# Antibody substitutions against ribosomal protein uL22

The target is large ribosomal subunit protein uL22 from Symbiobacterium thermophilum.

Target sequence (residues written without a prefix): MEVKASARFVRIAPRKVRVVIDLVRGKSVNEALALLKFIPKRASEPVAKVIASAAANAEHNFSLNKDNLYIAKAYVDQGPTLKRYHPRQRGQAFPILKRTSHITVVVKEKEAK

Starting Fv (heavy chain H: and light chain L:, each numbered sequentially): VH: EVQLEQSGAELMKPGASVKISCKATGYLLLYLYIEWIKQRPGHSLEWIGEIYLFNGSTYYNEKVKGKVTFTADASSNTAYMQLSSLTSEDSAVYYCARLGSSPDYWGQGTTLTVSS VL: DIELTQSPATLSVTPGDSVSLSCRASQSVERKLHWYQQKSHESPRLLIKYASQLASGIPSRFSGSGSGTDFTLSINSVETEDFGVYFCQQVYERPRTFGGGTKLDIK

All structures and changes in binding described here are computed predictions, not measurements.

## 1. H:Y33D

H:Y33D in CDR-H1 is predicted to bind far worse than the parent, which is the best design so far and for now the starting Fv. The tyrosine rests against target A56 and H60, a surface that a short, charged aspartate probably cannot cover. The candidate has no reliable modelled pose.

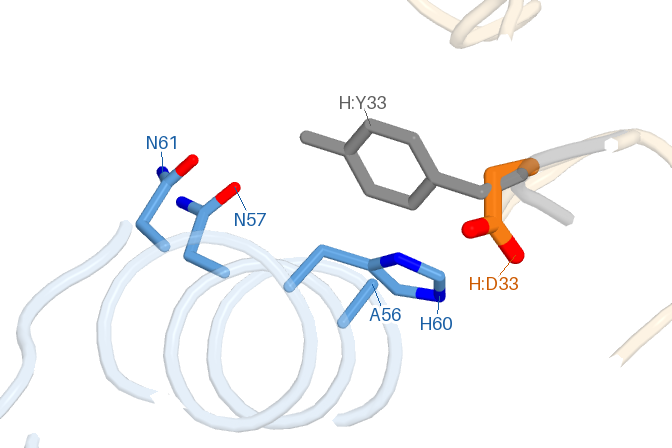
H:Y33D overlaid on the parent's pose near target A56, N57, H60 and N61, with the old side chain gray, the new one orange and target residues blue. Only one of the repeated predictions is pictured each time, with dashes for its possible hydrogen bonds; the text goes by what most predictions agree on, which may be fewer bonds.

## 2. H:Y33G

With H:Y33G, predicted binding is again much weaker, and the pose is uncertain. Glycine adds no charge, so the likely problem in both candidates is losing the tyrosine side chain.

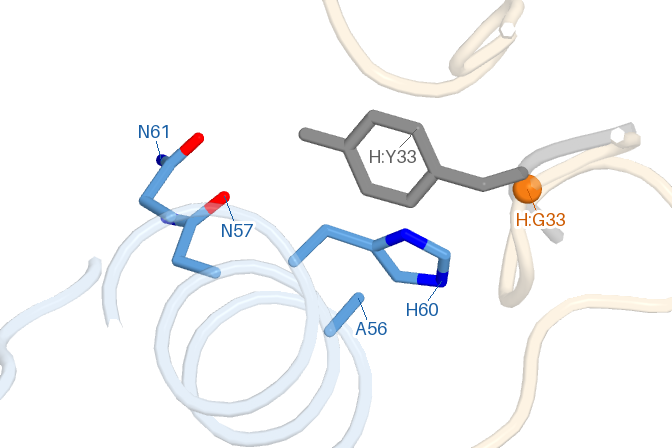
H:Y33G overlaid on the parent's pose near target A56, N57, H60 and N61.

## 3. H:R98F/H:L99T/L:Y50W/L:R96S

H:R98F/H:L99T/L:Y50W/L:R96S is expected to hurt badly. In the parent, H:R98 forms a salt bridge with target E59, while L:Y50 and L:R96 hydrogen-bond to the backbone of L64 and H60, respectively. Replacing these polar groups together may cost too much, but with no dependable pose, no single cause emerges.

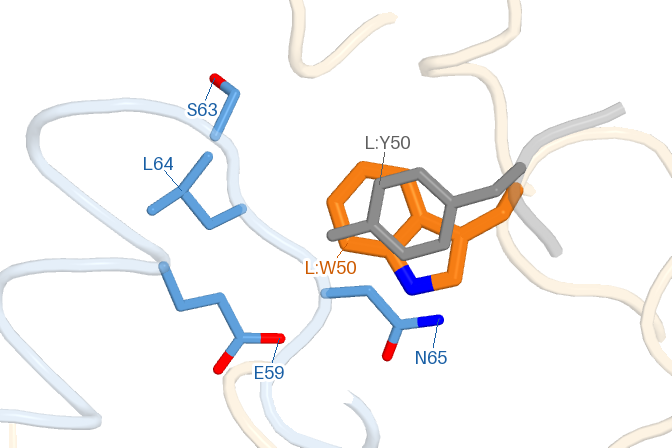
L:Y50W with target E59, S63, L64 and N65.

## 4. H:L28M/H:Y52K/H:G100R/L:K32E

H:L28M/H:Y52K/H:G100R/L:K32E is a far poorer predicted binder. It reverses the charge of L:K32, which bonds to the target F62 backbone, replaces the ring against A56, and puts a long arginine where glycine grazes E59. The candidate cannot be placed reliably, and these effects cannot be separated.

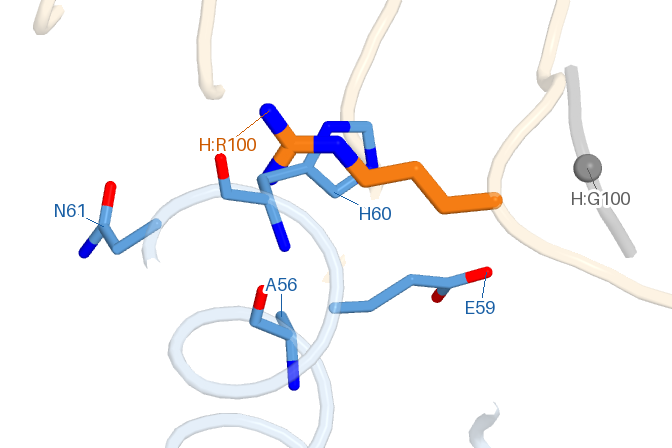
H:G100R overlaid on the parent's pose near target A56, E59, H60 and N61.

## 5. H:Y31L/H:L99A/L:Q53G/L:R96E

Predicted binding drops sharply with H:Y31L/H:L99A/L:Q53G/L:R96E. The parent's H:Y31 covers target K49, A52 and S53, and L:Q53 bonds to N65. Unlike L:R96, glutamate cannot donate a hydrogen bond to the H60 backbone. Any of these changes could matter, and the new pose is unresolved.

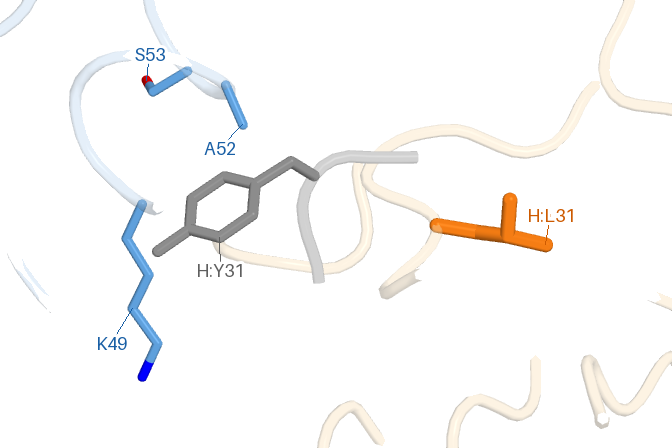
H:Y31L overlaid on the parent's pose near target K49, A52 and S53.

## 6. H:Y52F

H:Y52F in CDR-H2 is predicted to bind much worse, with no trustworthy pose. Phenylalanine keeps the ring that lies against target A56, so that contact does not explain the result. Losing the hydroxyl suggests that this position favors a polar tip.

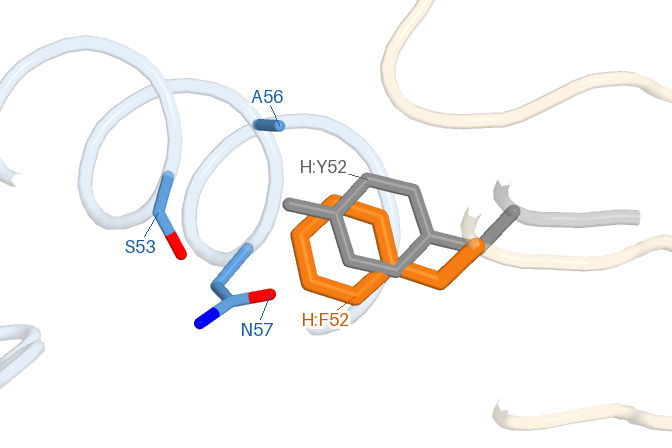
H:Y52F with target S53, A56 and N57.

## 7. H:Y27E

H:Y27E in CDR-H1 is expected to hurt. The tyrosine leans against target K37. Glutamate could in principle pair with that lysine, but no well-defined pose supports such a salt bridge.

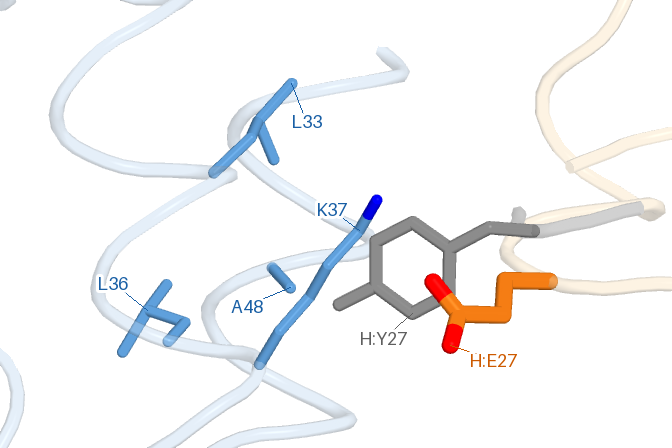
H:Y27E with target L33, L36, K37 and A48.

## 8. H:Y27R

H:Y27R is also a poorer predicted binder with an uncertain pose. Since both charges do worse, the benefit of tyrosine probably lies in its ring resting along the hydrocarbon part of target K37.

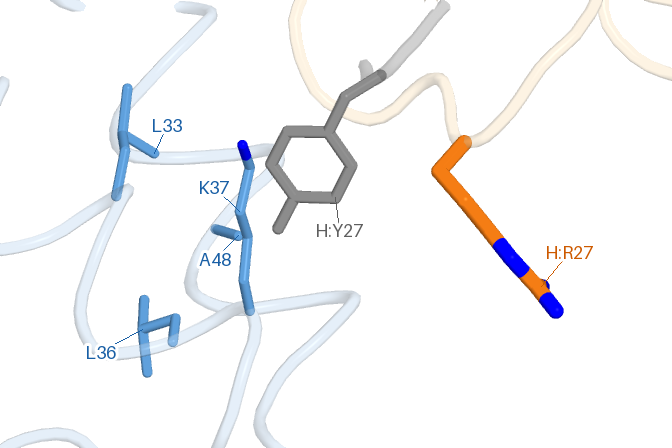
H:Y27R with target L33, L36, K37 and A48.

## 9. H:L29A/H:Y31A/H:Y52K/H:G100T

H:L29A/H:Y31A/H:Y52K/H:G100T is predicted to bind better and becomes the parent. H:K52 trades the ring contact with target A56 for hydrogen bonds to N57 and to the side chain and backbone of S53, plausibly because its flexible amine reaches these polar groups. H:A31 keeps A52 and S53 but releases K49. H:T100 only brushes E59 and H60, and position H:29 makes no lasting contact before or after.

Elsewhere, H:Y33 gains a hydrogen bond to N61, while the H:R98 salt bridge and the L:K32 bond to F62 disappear. The gain belongs to the whole set, especially as H:Y52K also appears in the much weaker predicted binder of candidate 4.

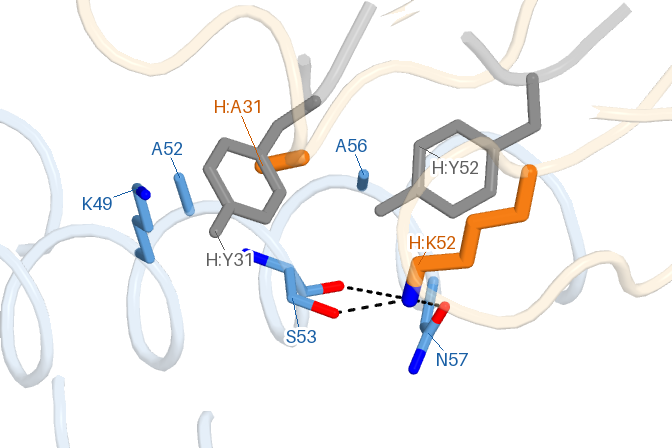
H:Y31A and H:Y52K with target K49, A52, S53, A56 and N57.

## 10. H:Y33F/H:T100Y/L:V91Q/L:Y92S

For H:Y33F/H:T100Y/L:V91Q/L:Y92S, predicted binding is far weaker than the new parent's. Phenylalanine lacks the hydroxyl that bonds to target N57 and N61, and a tyrosine at H:100 may crowd the helix. The CDR-L3 substitutions sit beside S63, which the L:V91 backbone bonds to. Without a clear pose, the cause stays open.

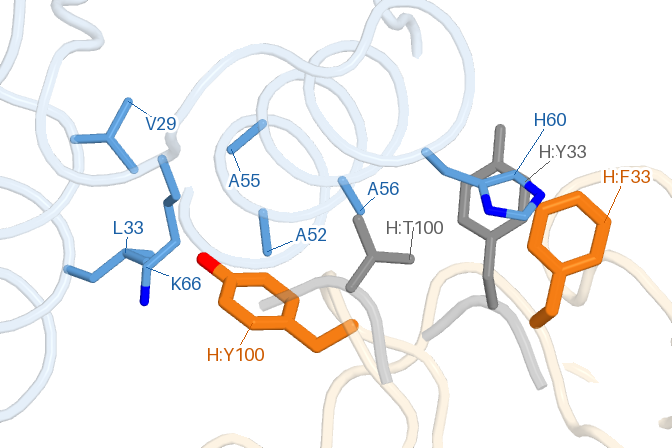
H:Y33F and H:T100Y with target V29, L33, A52, A55, A56, H60 and K66.

## 11. H:E35Y/H:E50K/H:S101R/L:R96Y

H:E35Y/H:E50K/H:S101R/L:R96Y is expected to hurt greatly and yields no settled pose. In the parent, H:E35 touches target H60, H:E50 and L:R96 hydrogen-bond to it, and H:S101 bonds to E59. Changing sizes and charges throughout this cluster probably dismantles the pocket around the histidine.

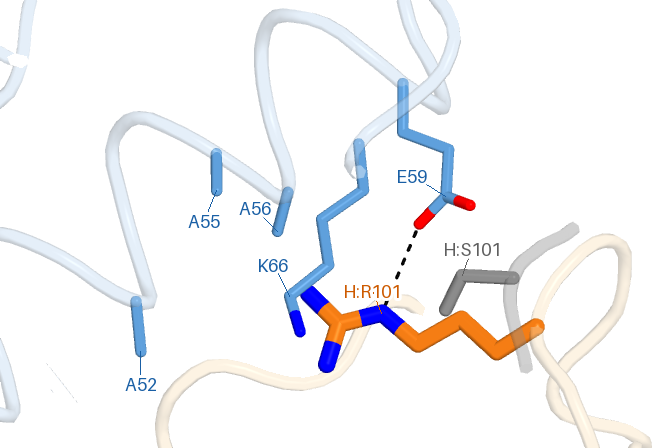
H:S101R with target A52, A55, A56, E59 and K66.

## 12. H:D104G

H:D104G is a much poorer predicted binder. Neither residue makes lasting contact with the target, so contacts offer no explanation. The aspartate may support the shape of CDR-H3, which glycine would loosen.

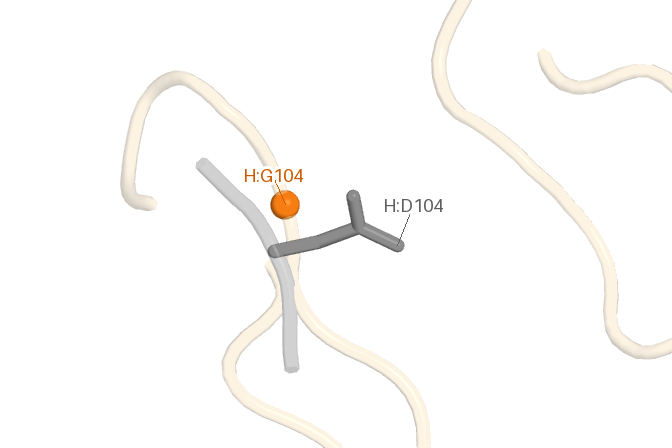
H:D104G, with no target residue near enough to draw.

## 13. H:L28G/H:K52Y/L:Q53E/L:L54S

H:L28G/H:K52Y/L:Q53E/L:L54S is predicted to bind far worse. Glycine gives up the leucine's contacts with target A48 and K49. H:Y52 still bonds to S53 but loses its backbone and N57. L:E53 keeps the bond to N65, yet puts a negative charge beside D67, a former hydrogen-bond partner. Lost packing, lost bonds and repulsion may all contribute, while position L:54 stays clear of the target.

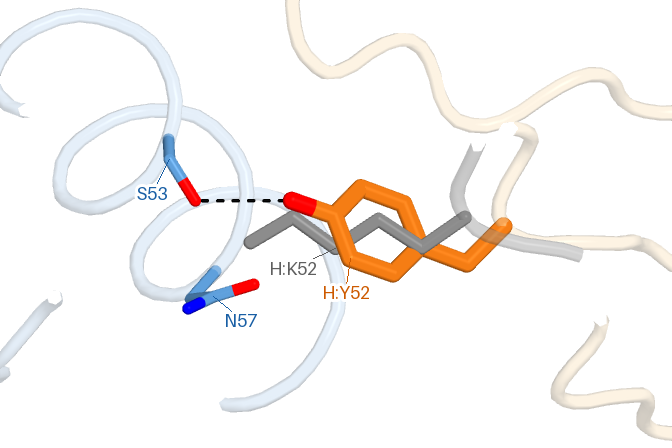
H:K52Y with target S53 and N57.

## 14. H:L30Y

Predicted binding is weaker with H:L30Y. The ring settles against target K49, which leucine only skims. However, H:L28 exchanges K49 for L33, and H:A31 loses S53. The larger side chain seems to gain its contact at its neighbors' expense.

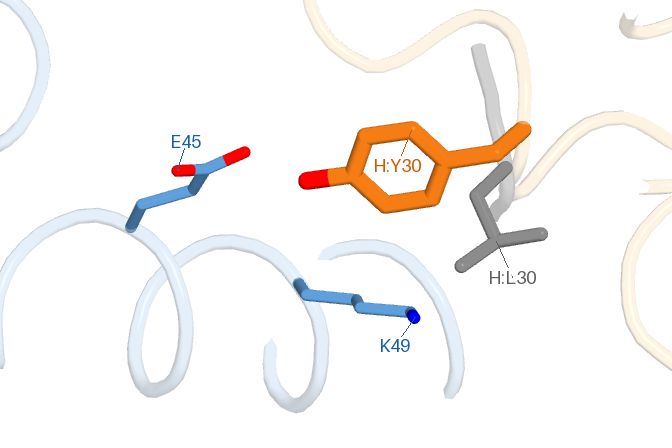
H:L30Y with target E45 and K49.

## 15. H:L30F/H:A31L/H:F54Y/L:R94S

H:L30F/H:A31L/H:F54Y/L:R94S is expected to hurt severely. It enlarges side chains facing target K49, A52, S53 and A7, and removes the arginine that bonds to N61. Crowding is plausible, but the pose is too uncertain to show it.

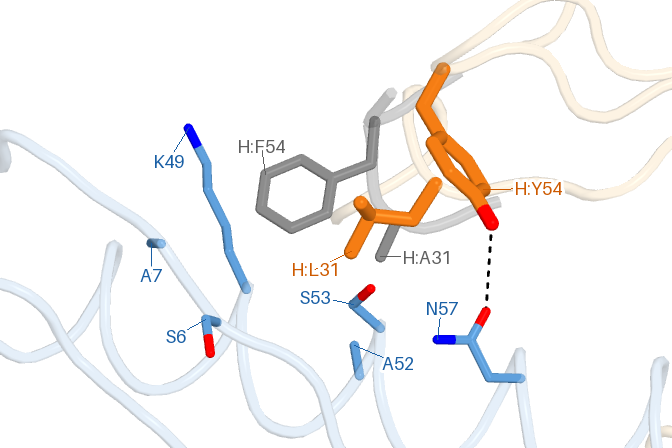
H:A31L and H:F54Y with target S6, A7, K49, A52, S53 and N57.

## 16. L:K32N

L:K32N in CDR-L1 is a poorer predicted binder. Asparagine hydrogen-bonds to target S63, where lysine lies alongside it. H:R98 regains its salt bridge with E59 and escapes the like charge of K66, and CDR-H1 adds contacts, while L:Y50 loses its packing against L64. These mostly favorable-looking changes do not explain the outcome.

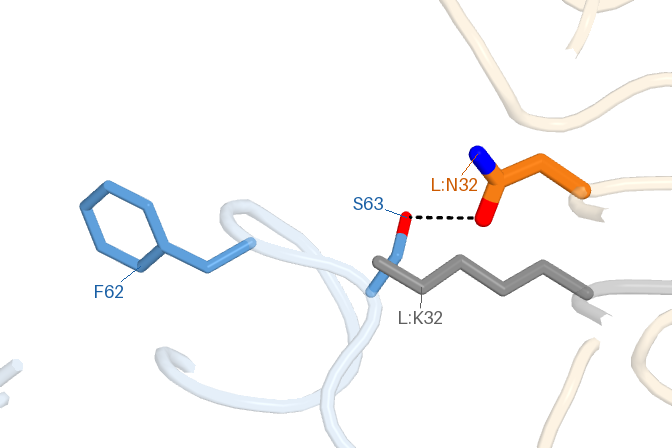
L:K32N with target F62 and S63.

## 17. H:F54L

H:F54L in CDR-H2 is predicted to bind far better and is kept. Phenylalanine touches target A7, outside the main site, whereas leucine only grazes S53. H:E50 and L:R94 now press against H60, and L:R96 gains a bond to the E59 backbone, though L:Y50 lets go of L64 and L:Q53 loses its bond to N65. The smaller side chain may let the antibody seat more closely around H60.

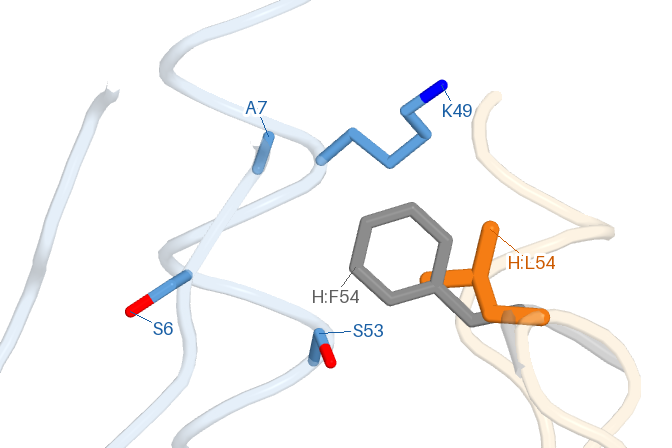
H:F54L with target S6, A7, K49 and S53.

## What the predictions favor

The best design carries H:L29A/H:Y31A/H:Y52K/H:F54L/H:G100T. Its modelled interface is confident, and its predicted binding is far stronger than that of the starting Fv.

Final sequence: VH: EVQLEQSGAELMKPGASVKISCKATGYLALALYIEWIKQRPGHSLEWIGEIKLLNGSTYYNEKVKGKVTFTADASSNTAYMQLSSLTSEDSAVYYCARLTSSPDYWGQGTTLTVSS VL: DIELTQSPATLSVTPGDSVSLSCRASQSVERKLHWYQQKSHESPRLLIKYASQLASGIPSRFSGSGSGTDFTLSINSVETEDFGVYFCQQVYERPRTFGGGTKLDIK

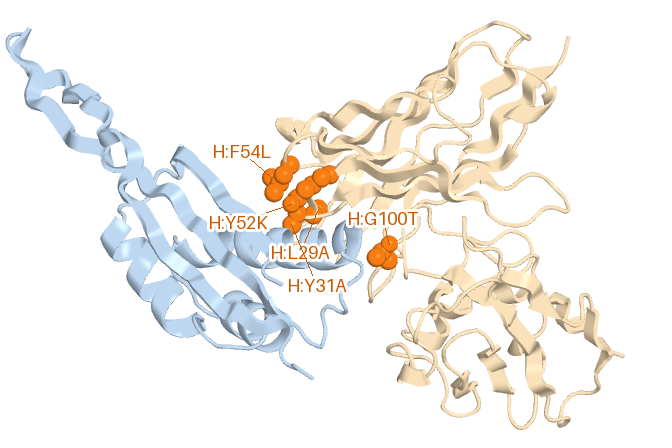
The final complex, with the target pale blue, the antibody pale orange and the substituted side chains as orange spheres.

The predictions favor enclosing target H60 with tyrosine at H:33, glutamates at H:35 and H:50, and arginines at L:94 and L:96. Along the adjoining helix, they favor hydrogen-bond donors: H:K52 for S53 and N57, H:Y33 for N57 and N61, and H:S101 for E59. The light chain holds the following loop, with L:K32 and CDR-L3 at S63, L:Y50 against N65 and L:K49 paired with D67. Several of these preferences rest on modelled contacts and combined substitutions alone.

Nonpolar contacts appear best served by an aromatic ring at H:27 against K37, leucines at H:28 and H:30 near K49, a small residue at H:31, and leucine rather than phenylalanine at H:54. The predictions argue against charge at H:27, shortening H:Y33, extra bulk at H:30, asparagine at L:32, glycine at H:104 and, less certainly, an acidic side chain beside D67.